Tuning a minibinder against a bacterial MPN domain protein

The target is an MPN domain-containing protein from bacteria, possibly a single domain of it, with this sequence: MTRTNPIQQSFNFLQIAEVKLVYVTKVKPSERPSIKTSKEAQRILFQSWAPDNIEHVETCKMLLLSRSNKVLGITTVSQGGVSASLMDTKVIFQYALKANACGVIIAHNHPSGNDAPSESDLKITRKIKEAGEILDIQLLDHIILTPEQDVYTSLADEGHI

Its binding site combines largely hydrophobic helical surfaces with neighbouring loops and a few charged side chains. The starting binder has 63 residues: ETIVRFYENVDVSARELKAFARKHGYKWVVLPSGDYTAVIIKYPDEDGEEYIDFFKVRNDDDQ

The two are predicted to dock like this:
Amino acid sequence: MTRTNPIQQSFNFLQIAEVKLVYVTKVKPSERPSIKTSKEAQRILFQSWAPDNIEHVETCKMLLLSRSNKVLGITTVSQGGVSASLMDTKVIFQYALKANACGVIIAHNHPSGNDAPSESDLKITRKIKEAGEILDIQLLDHIILTPEQDVYTSLADEGHI
Amino acid sequence: ETIVRFYENVDVSARELKAFARKHGYKWVVLPSGDYTAVIIKYPDEDGEEYIDFFKVRNDDDQ
Repeated sequence: MTRTNPIQQSFNFLQIAEVKLVYVTKVKPSERPSIKTSKEAQRILFQSWAPDNIEHVETCKMLLLSRSNKVLGITTVSQGGVSASLMDTKVIFQYALKANACGVIIAHNHPSGNDAPSESDLKITRKIKEAGEILDIQLLDHIILTPEQDVYTSLADEGHI
Repeated sequence: ETIVRFYENVDVSARELKAFARKHGYKWVVLPSGDYTAVIIKYPDEDGEEYIDFFKVRNDDDQ
């Protein structure tokens, strides 16, 4: 007999799941790349970025990772980042939960080519890390990309994670 | 196994959901923003099953 969740007995609402598109490659699980280093993550993320966008538009993307740090998918969190909500924590965790991810790597680009994190970058990273600790979804890294391949900052390597 | 359930257009407040989670000893996270607030409740693992509920609630800036 299926047990009814107490919250569904306590509140009058509908359980509705509308899955936003989470792009997962068409590869077998055994063929999915495993992430061991920030450089590996950076290269996957850089290759996913449209070359024209990386030079002109701030975008936030995330890697969705399995318990064994294999890539489940990559998705865009936001685009057109003049807004304070470029790295919206609600959106990040909604995607991570929909993908049943055990870990995430967050990335955004600086079109200017300056890969130094801002104070707001550090603050949002801390918030994502703290929420992830409660949800058992580990923030493994926050990568700041530039238009030049292999010019990036890993906040994990810099000791901020 | 973790089972995630998504609830949108709910007619409850973040305060009510937090009170429910606190009353039952569940873990919760509140993620506010400018357009809506997400409340996530994580239930204990039971018989190898773990549930997580994600609630999208309207921001409530009235008292």

All structures and binding outcomes here are computed, and none has been measured. Each trial makes one or more swaps in the baseline, the best binder so far. Target residues are marked as such, and all others belong to the binder.

At the start, Leu17 rests on target Phe11, Tyr36 on target Lys90 and Phe54 on target Gln94, while Tyr43 grazes target Asn5 and Ile7. After p.Leu17Ser, p.Tyr36Lys, p.Tyr43Gly and p.Phe54Arg, does predicted binding go down? Yes, and the binder is no longer reliably placed. Lost hydrophobic packing is a plausible cause, but no single swap can be blamed.

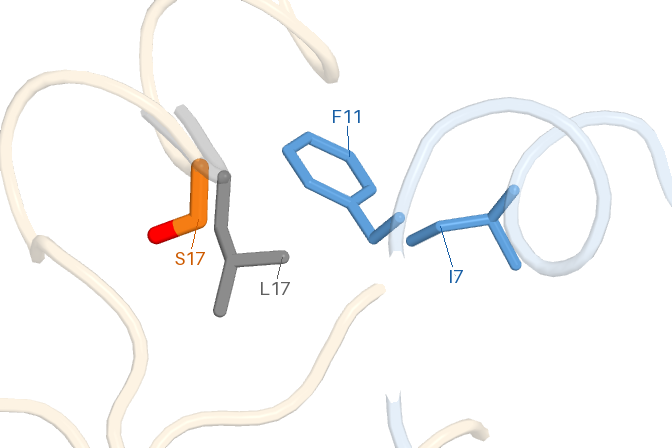
The p.Leu17Ser swap is overlaid on the earlier pose, with the old side chain gray, the new one orange, and target Ile7 and Phe11 blue. These views use one predicted model apiece and draw its polar contacts as dashes; the text counts only contacts that most of the models share.

Phe54 meets target Gln94 from the fourth strand. How should p.Phe54Ile alone rank against the baseline? Below it in predicted binding, with an uncertain pose. Isoleucine is hydrophobic and suits strands, so the flat aromatic ring is probably what is missed.

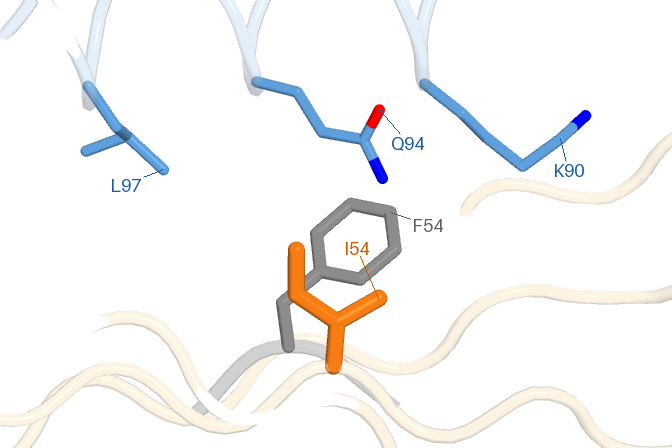
The p.Phe54Ile swap is shown with target Lys90, Gln94 and Leu97.

Phe6 hydrogen bonds backbone to backbone with target Ile16 and lies against target Gln94 and Lys98, while Lys42 forms a salt bridge with target Asp136. Glu8 and Tyr26 make only glancing contacts. Do p.Phe6Tyr, p.Glu8Arg, p.Tyr26Glu and p.Lys42Gly improve binding? No, they are predicted to make it worse, and no dependable complex emerges. Removing the salt bridge may contribute.

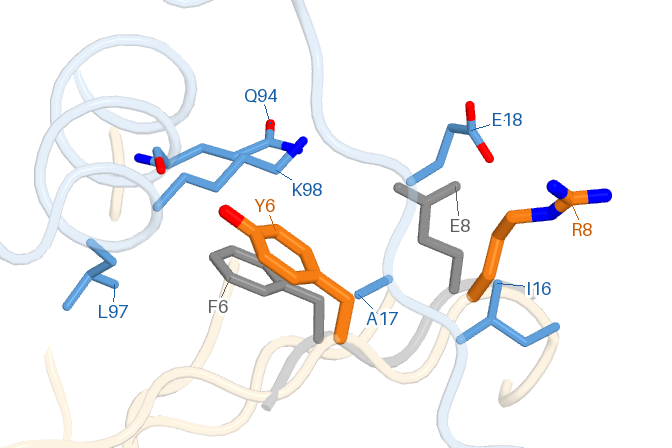
Overlaid on the earlier pose, p.Phe6Tyr and p.Glu8Arg appear with target Ile16, Gln94, Leu97 and Lys98.

Glu16, in the binder's helix, leans on target Phe11. Would p.Glu16Gly strengthen the grip? No, modelled binding stays roughly where it was, so the swap is not kept. Glycine hardly reaches the ring, and Leu17 shifts from target Phe11 to target Ile7. The glutamate's contact seems dispensable.

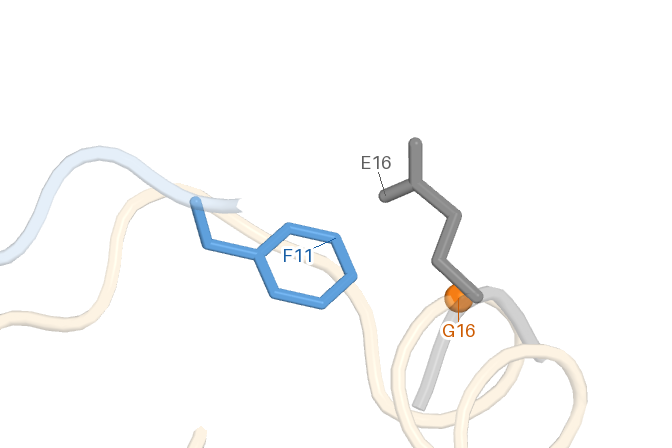
The p.Glu16Gly swap is shown beside target Phe11.

The next trial pairs that helix position with Glu46, a loop residue salt-bridged to target Arg3. After p.Glu16Gln and p.Glu46Met, does predicted binding fall? No, it stays level, and the baseline stands. Gln16 still meets target Phe11, while Met46 finds no lasting partner, suggesting that this salt bridge is not essential.

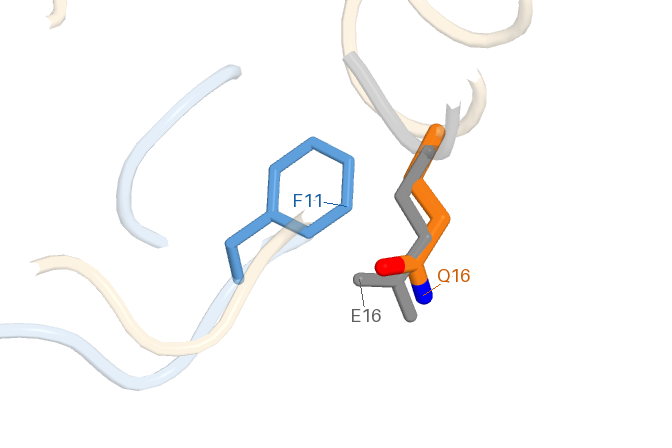
The p.Glu16Gln swap is shown beside target Phe11.

Lys27 brushes target Ile134, and Ala38, in the third strand, sits against target Lys90. Where should p.Lys27Leu with p.Ala38Glu rank? Below the baseline in the prediction, without a settled pose. Glutamate could in principle pair with the lysine, but it may lack room here, and the other swap could also matter.

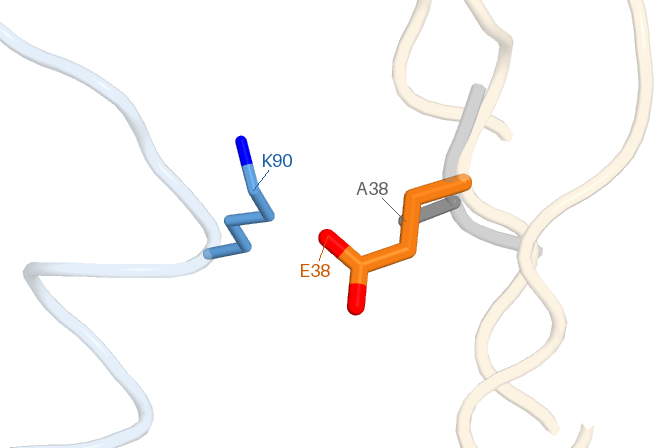
The p.Ala38Glu swap is shown with target Lys90.

Tyr26 skims target Pro6 from a loop. Does p.Tyr26Val, together with p.Ala38Tyr opposite target Lys90, improve binding? No, computed binding worsens and the placement becomes doubtful. Crowding at position 38 again fits, though it is not isolated.

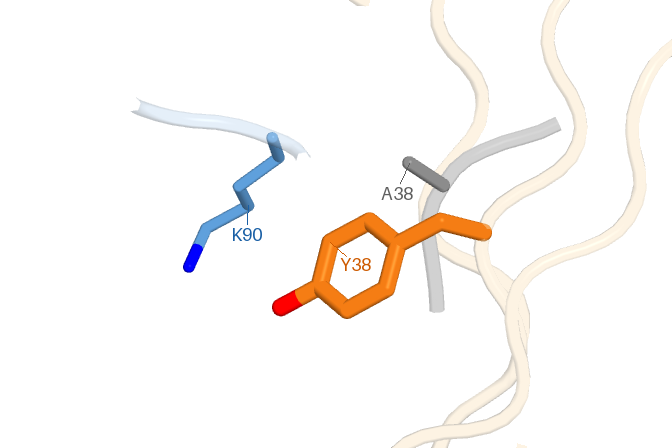
The p.Ala38Tyr swap is shown with target Lys90.

Lys42 reaches from the third strand to target Asp136. Would p.Lys42Glu alone strengthen the grip? No, it weakens the predicted grip and leaves no trustworthy pose. The likely reason is that an attractive pair becomes two repelling negative charges.

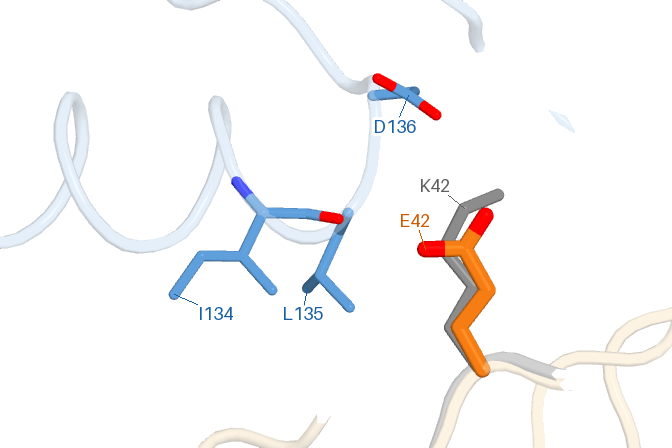
Overlaid on the earlier pose, p.Lys42Glu appears with target Ile134, Leu135 and Asp136.

Lys42 and Glu46 pair with target Asp136 and Arg3, Tyr43 grazes target Asn5 and Ile7, and Phe54 covers target Gln94. After p.Lys42Arg, p.Tyr43Phe, p.Glu46Gln and p.Phe54Ala, does predicted binding drop? Yes, and the complex is poorly defined. Arginine keeps the positive charge, so losing the ring at 54 is the likelier culprit.

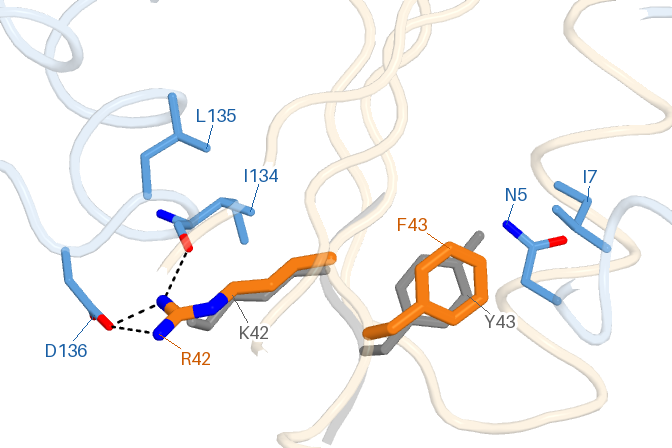
The p.Lys42Arg and p.Tyr43Phe swaps are shown with target Asn5, Ile7, Ile134, Leu135 and Asp136.

Ser33 hydrogen bonds from a loop to target Lys90, which Ala38 also touches. How should p.Ser33Gln with p.Ala38Trp rank? Below the baseline in modelled binding, with no reliable placement. Every larger residue tried at 38 has now accompanied a loss, which suggests a tight space, although each came with a second swap.

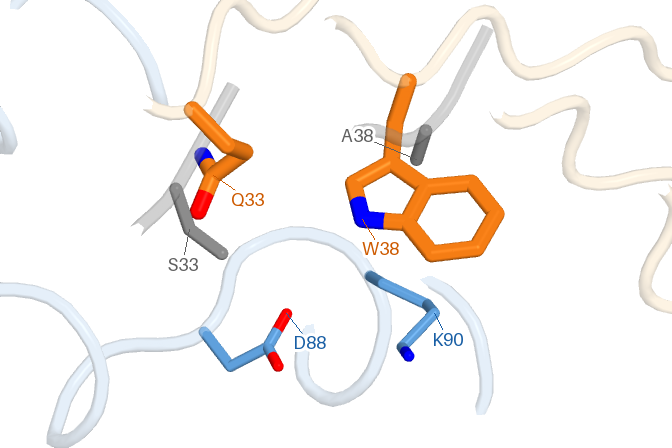
The p.Ser33Gln and p.Ala38Trp swaps are shown with target Asp88 and Lys90.

Ile52, in the fourth strand, contacts target Leu97. Does p.Ile52Val improve binding? No, it is predicted to be roughly neutral and is not carried forward. Valine keeps the contact, so a slightly smaller branched hydrophobe apparently suffices.

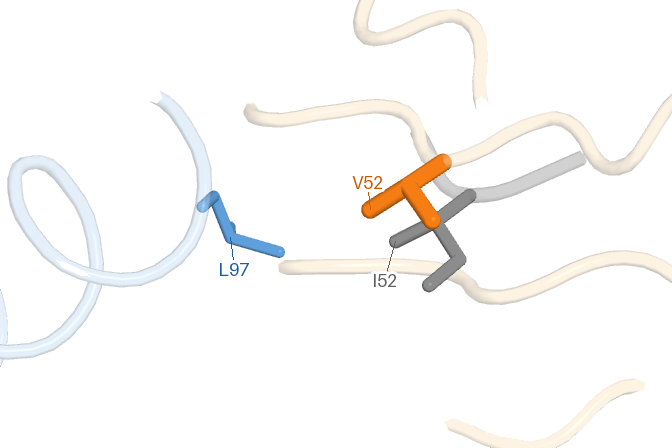
The p.Ile52Val swap is shown beside target Leu97.

Would p.Phe54Arg, this time alone, strengthen the grip where the ring meets target Gln94? No, the computed grip weakens and the pose is unresolved. A flexible, charged chain seems a poor substitute for an aromatic face.

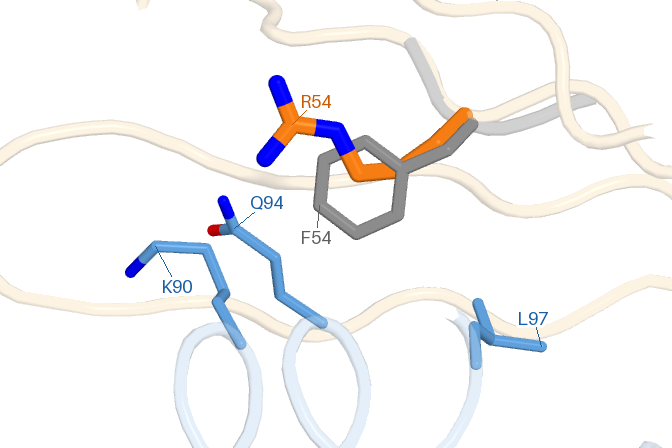
The p.Phe54Arg swap is shown with target Lys90, Gln94 and Leu97.

Leu31, in the second strand, nestles among target Thr89, Lys90 and Phe93. After p.Leu31Pro, does predicted binding go down? Yes, and no convincing pose remains. Proline offers less hydrophobic reach and lacks a backbone amide hydrogen, so it may disturb both the packing and the strand.

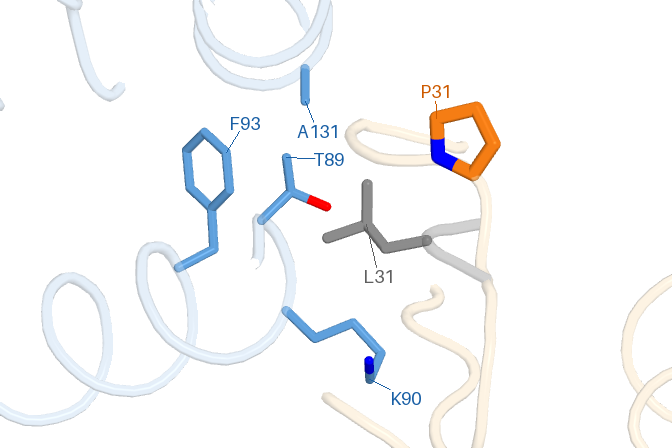
Overlaid on the earlier pose, p.Leu31Pro appears with target Thr89, Lys90, Phe93 and Ala131.

Phe54 still rests against target Gln94. How should p.Phe54Tyr rank? Above the baseline in predicted binding, and it becomes the new baseline. Tyrosine keeps that packing and adds a hydrogen bond to the backbone of target Lys90, presumably through its hydroxyl. Keeping the ring while adding a polar anchor probably explains the gain. Elsewhere, Ile3 picks up target Lys20 and Leu17 loses its packing with target Phe11.

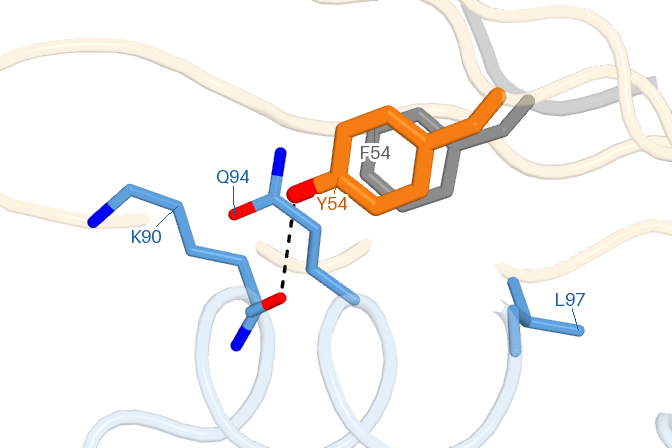
The p.Phe54Tyr swap is shown with target Lys90, Gln94 and Leu97.

Ser33 now hydrogen bonds to target Asp88 and Lys90, while Tyr43 only brushes target Asn5 and Ile7. Do p.Ser33Asp and p.Tyr43Phe improve binding? No, modelled binding is worse and the pose uncertain. Repulsion between the new aspartate and target Asp88 is one possible cause.

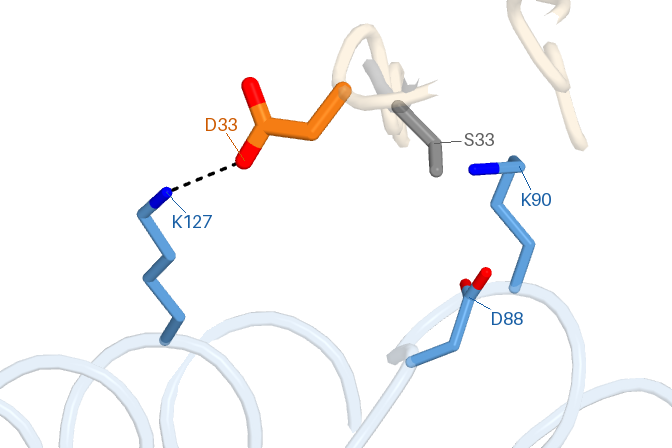
The p.Ser33Asp swap is shown with target Asp88, Lys90 and Lys127.

Ile41 lightly contacts target Ile7, and Lys42 lies along target Leu135 while pairing with target Asp136. Would p.Ile41Val with p.Lys42Asp strengthen the grip? No, the predicted grip is far weaker, with no dependable pose. This echoes the earlier charge reversal, though the valine may add to the loss.

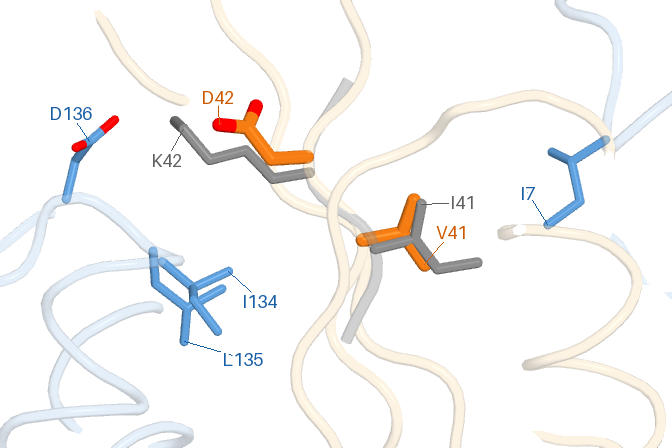
Overlaid on the earlier pose, p.Lys42Asp and p.Ile41Val appear with target Ile7, Ile134, Leu135 and Asp136.

Trp28, in the second strand, just reaches target Ile134, and the loop residue Tyr36 leans on target Lys90. After p.Trp28Tyr and p.Tyr36Asn, does predicted binding go down? No, it goes up instead, and both swaps enter the baseline. Tyr28 and Asn36 only graze those same partners, so the contacts do not explain the gain.

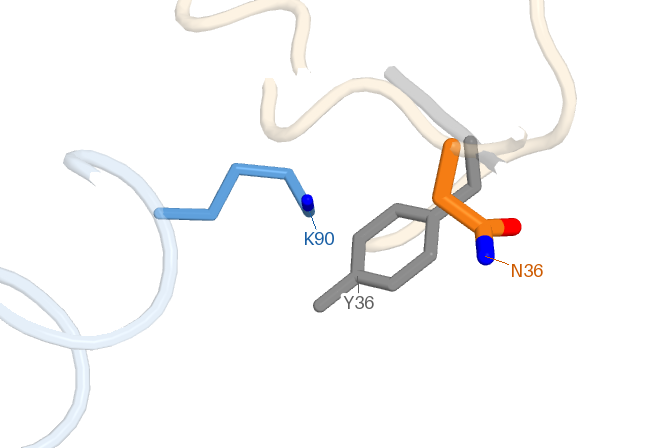
The p.Tyr36Asn swap is shown beside target Lys90.

Glu50, in the fourth strand, has no persistent target contact in this baseline. Where should p.Glu50Pro rank? Below the baseline in computed binding. Proline makes no steady contact either, so the cost may come from distorting the strand.

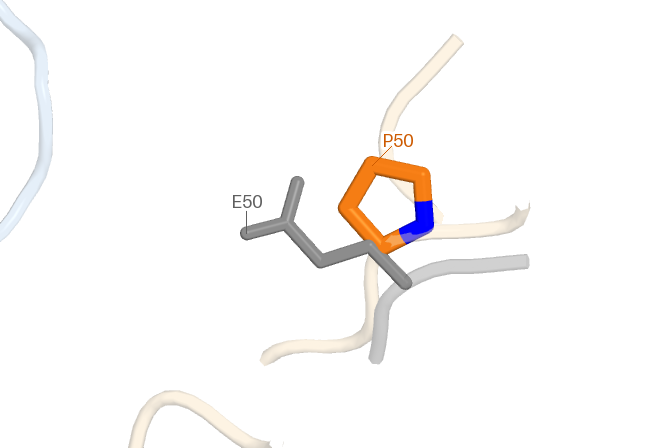
The p.Glu50Pro swap is shown with no target residue near enough to draw.

Val4, in the first strand, touches target Leu97, and Glu49 forms a salt bridge with target Arg3. Ser33 hydrogen bonds to target Asp88 and Lys90, and Asn36 skims that lysine. Do p.Val4Ala, p.Ser33Gly, p.Asn36Tyr and p.Glu49Gln improve binding? Yes, in the prediction, and all are kept. Ala4 still meets target Leu97, while Gly33 and Gln49 retain only faint contacts. The restored Tyr36 lies against target Lys90, and Asp35 regains its original salt bridge to that residue. The loop may fit better around the lysine, but no swap can be credited alone.

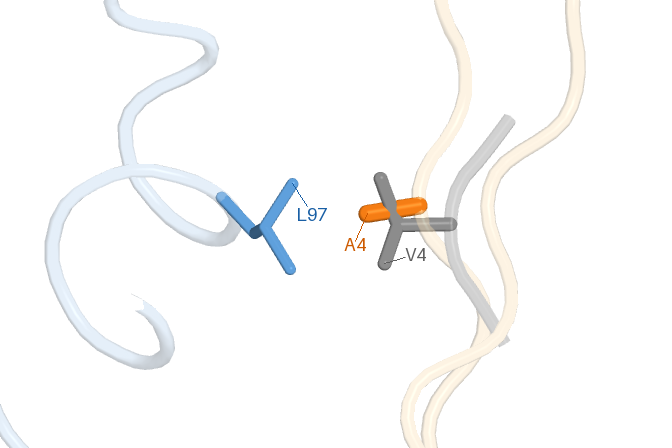
The p.Val4Ala swap is shown beside target Leu97.

This last variant is the best overall, with a confidently modelled interface and far better predicted binding than the start. It carries p.Val4Ala, p.Trp28Tyr, p.Ser33Gly, p.Glu49Gln and p.Phe54Tyr: ETIARFYENVDVSARELKAFARKHGYKYVVLPGGDYTAVIIKYPDEDGQEYIDYFKVRNDDDQ

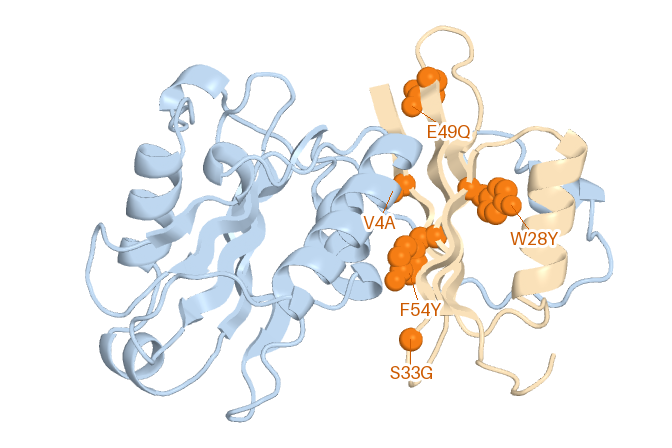
The final complex has the target in pale blue and the binder in pale orange, with side chains that differ from the start as orange spheres.

The predictions favor a binder that lays a hydrophobic sheet across the target's helices. Ala4, Phe6, Ile40 and Ile52 gather around target Leu97, with valine also tolerated at 52. Val29 meets target Ala131, Ile134 and Leu135, and Leu31 meets target Thr89, Lys90 and Phe93. From the binder's helix, Phe20 covers target Pro6, Ile7, Ser10 and Phe11, although positions 20, 29 and 40 are untested.

The clearest predicted preferences are an aromatic ring at 54, best a tyrosine that can hydrogen bond to the target's backbone, and a positive residue at 42 facing target Asp136. Around target Lys90, the favored design has Asp35, Tyr36 and small residues at 33 and 38, on less direct evidence. The predictions argue against acids at 42, nonaromatic residues at 54, prolines in the strands and, more tentatively, bulk at 38 or an acid at 33.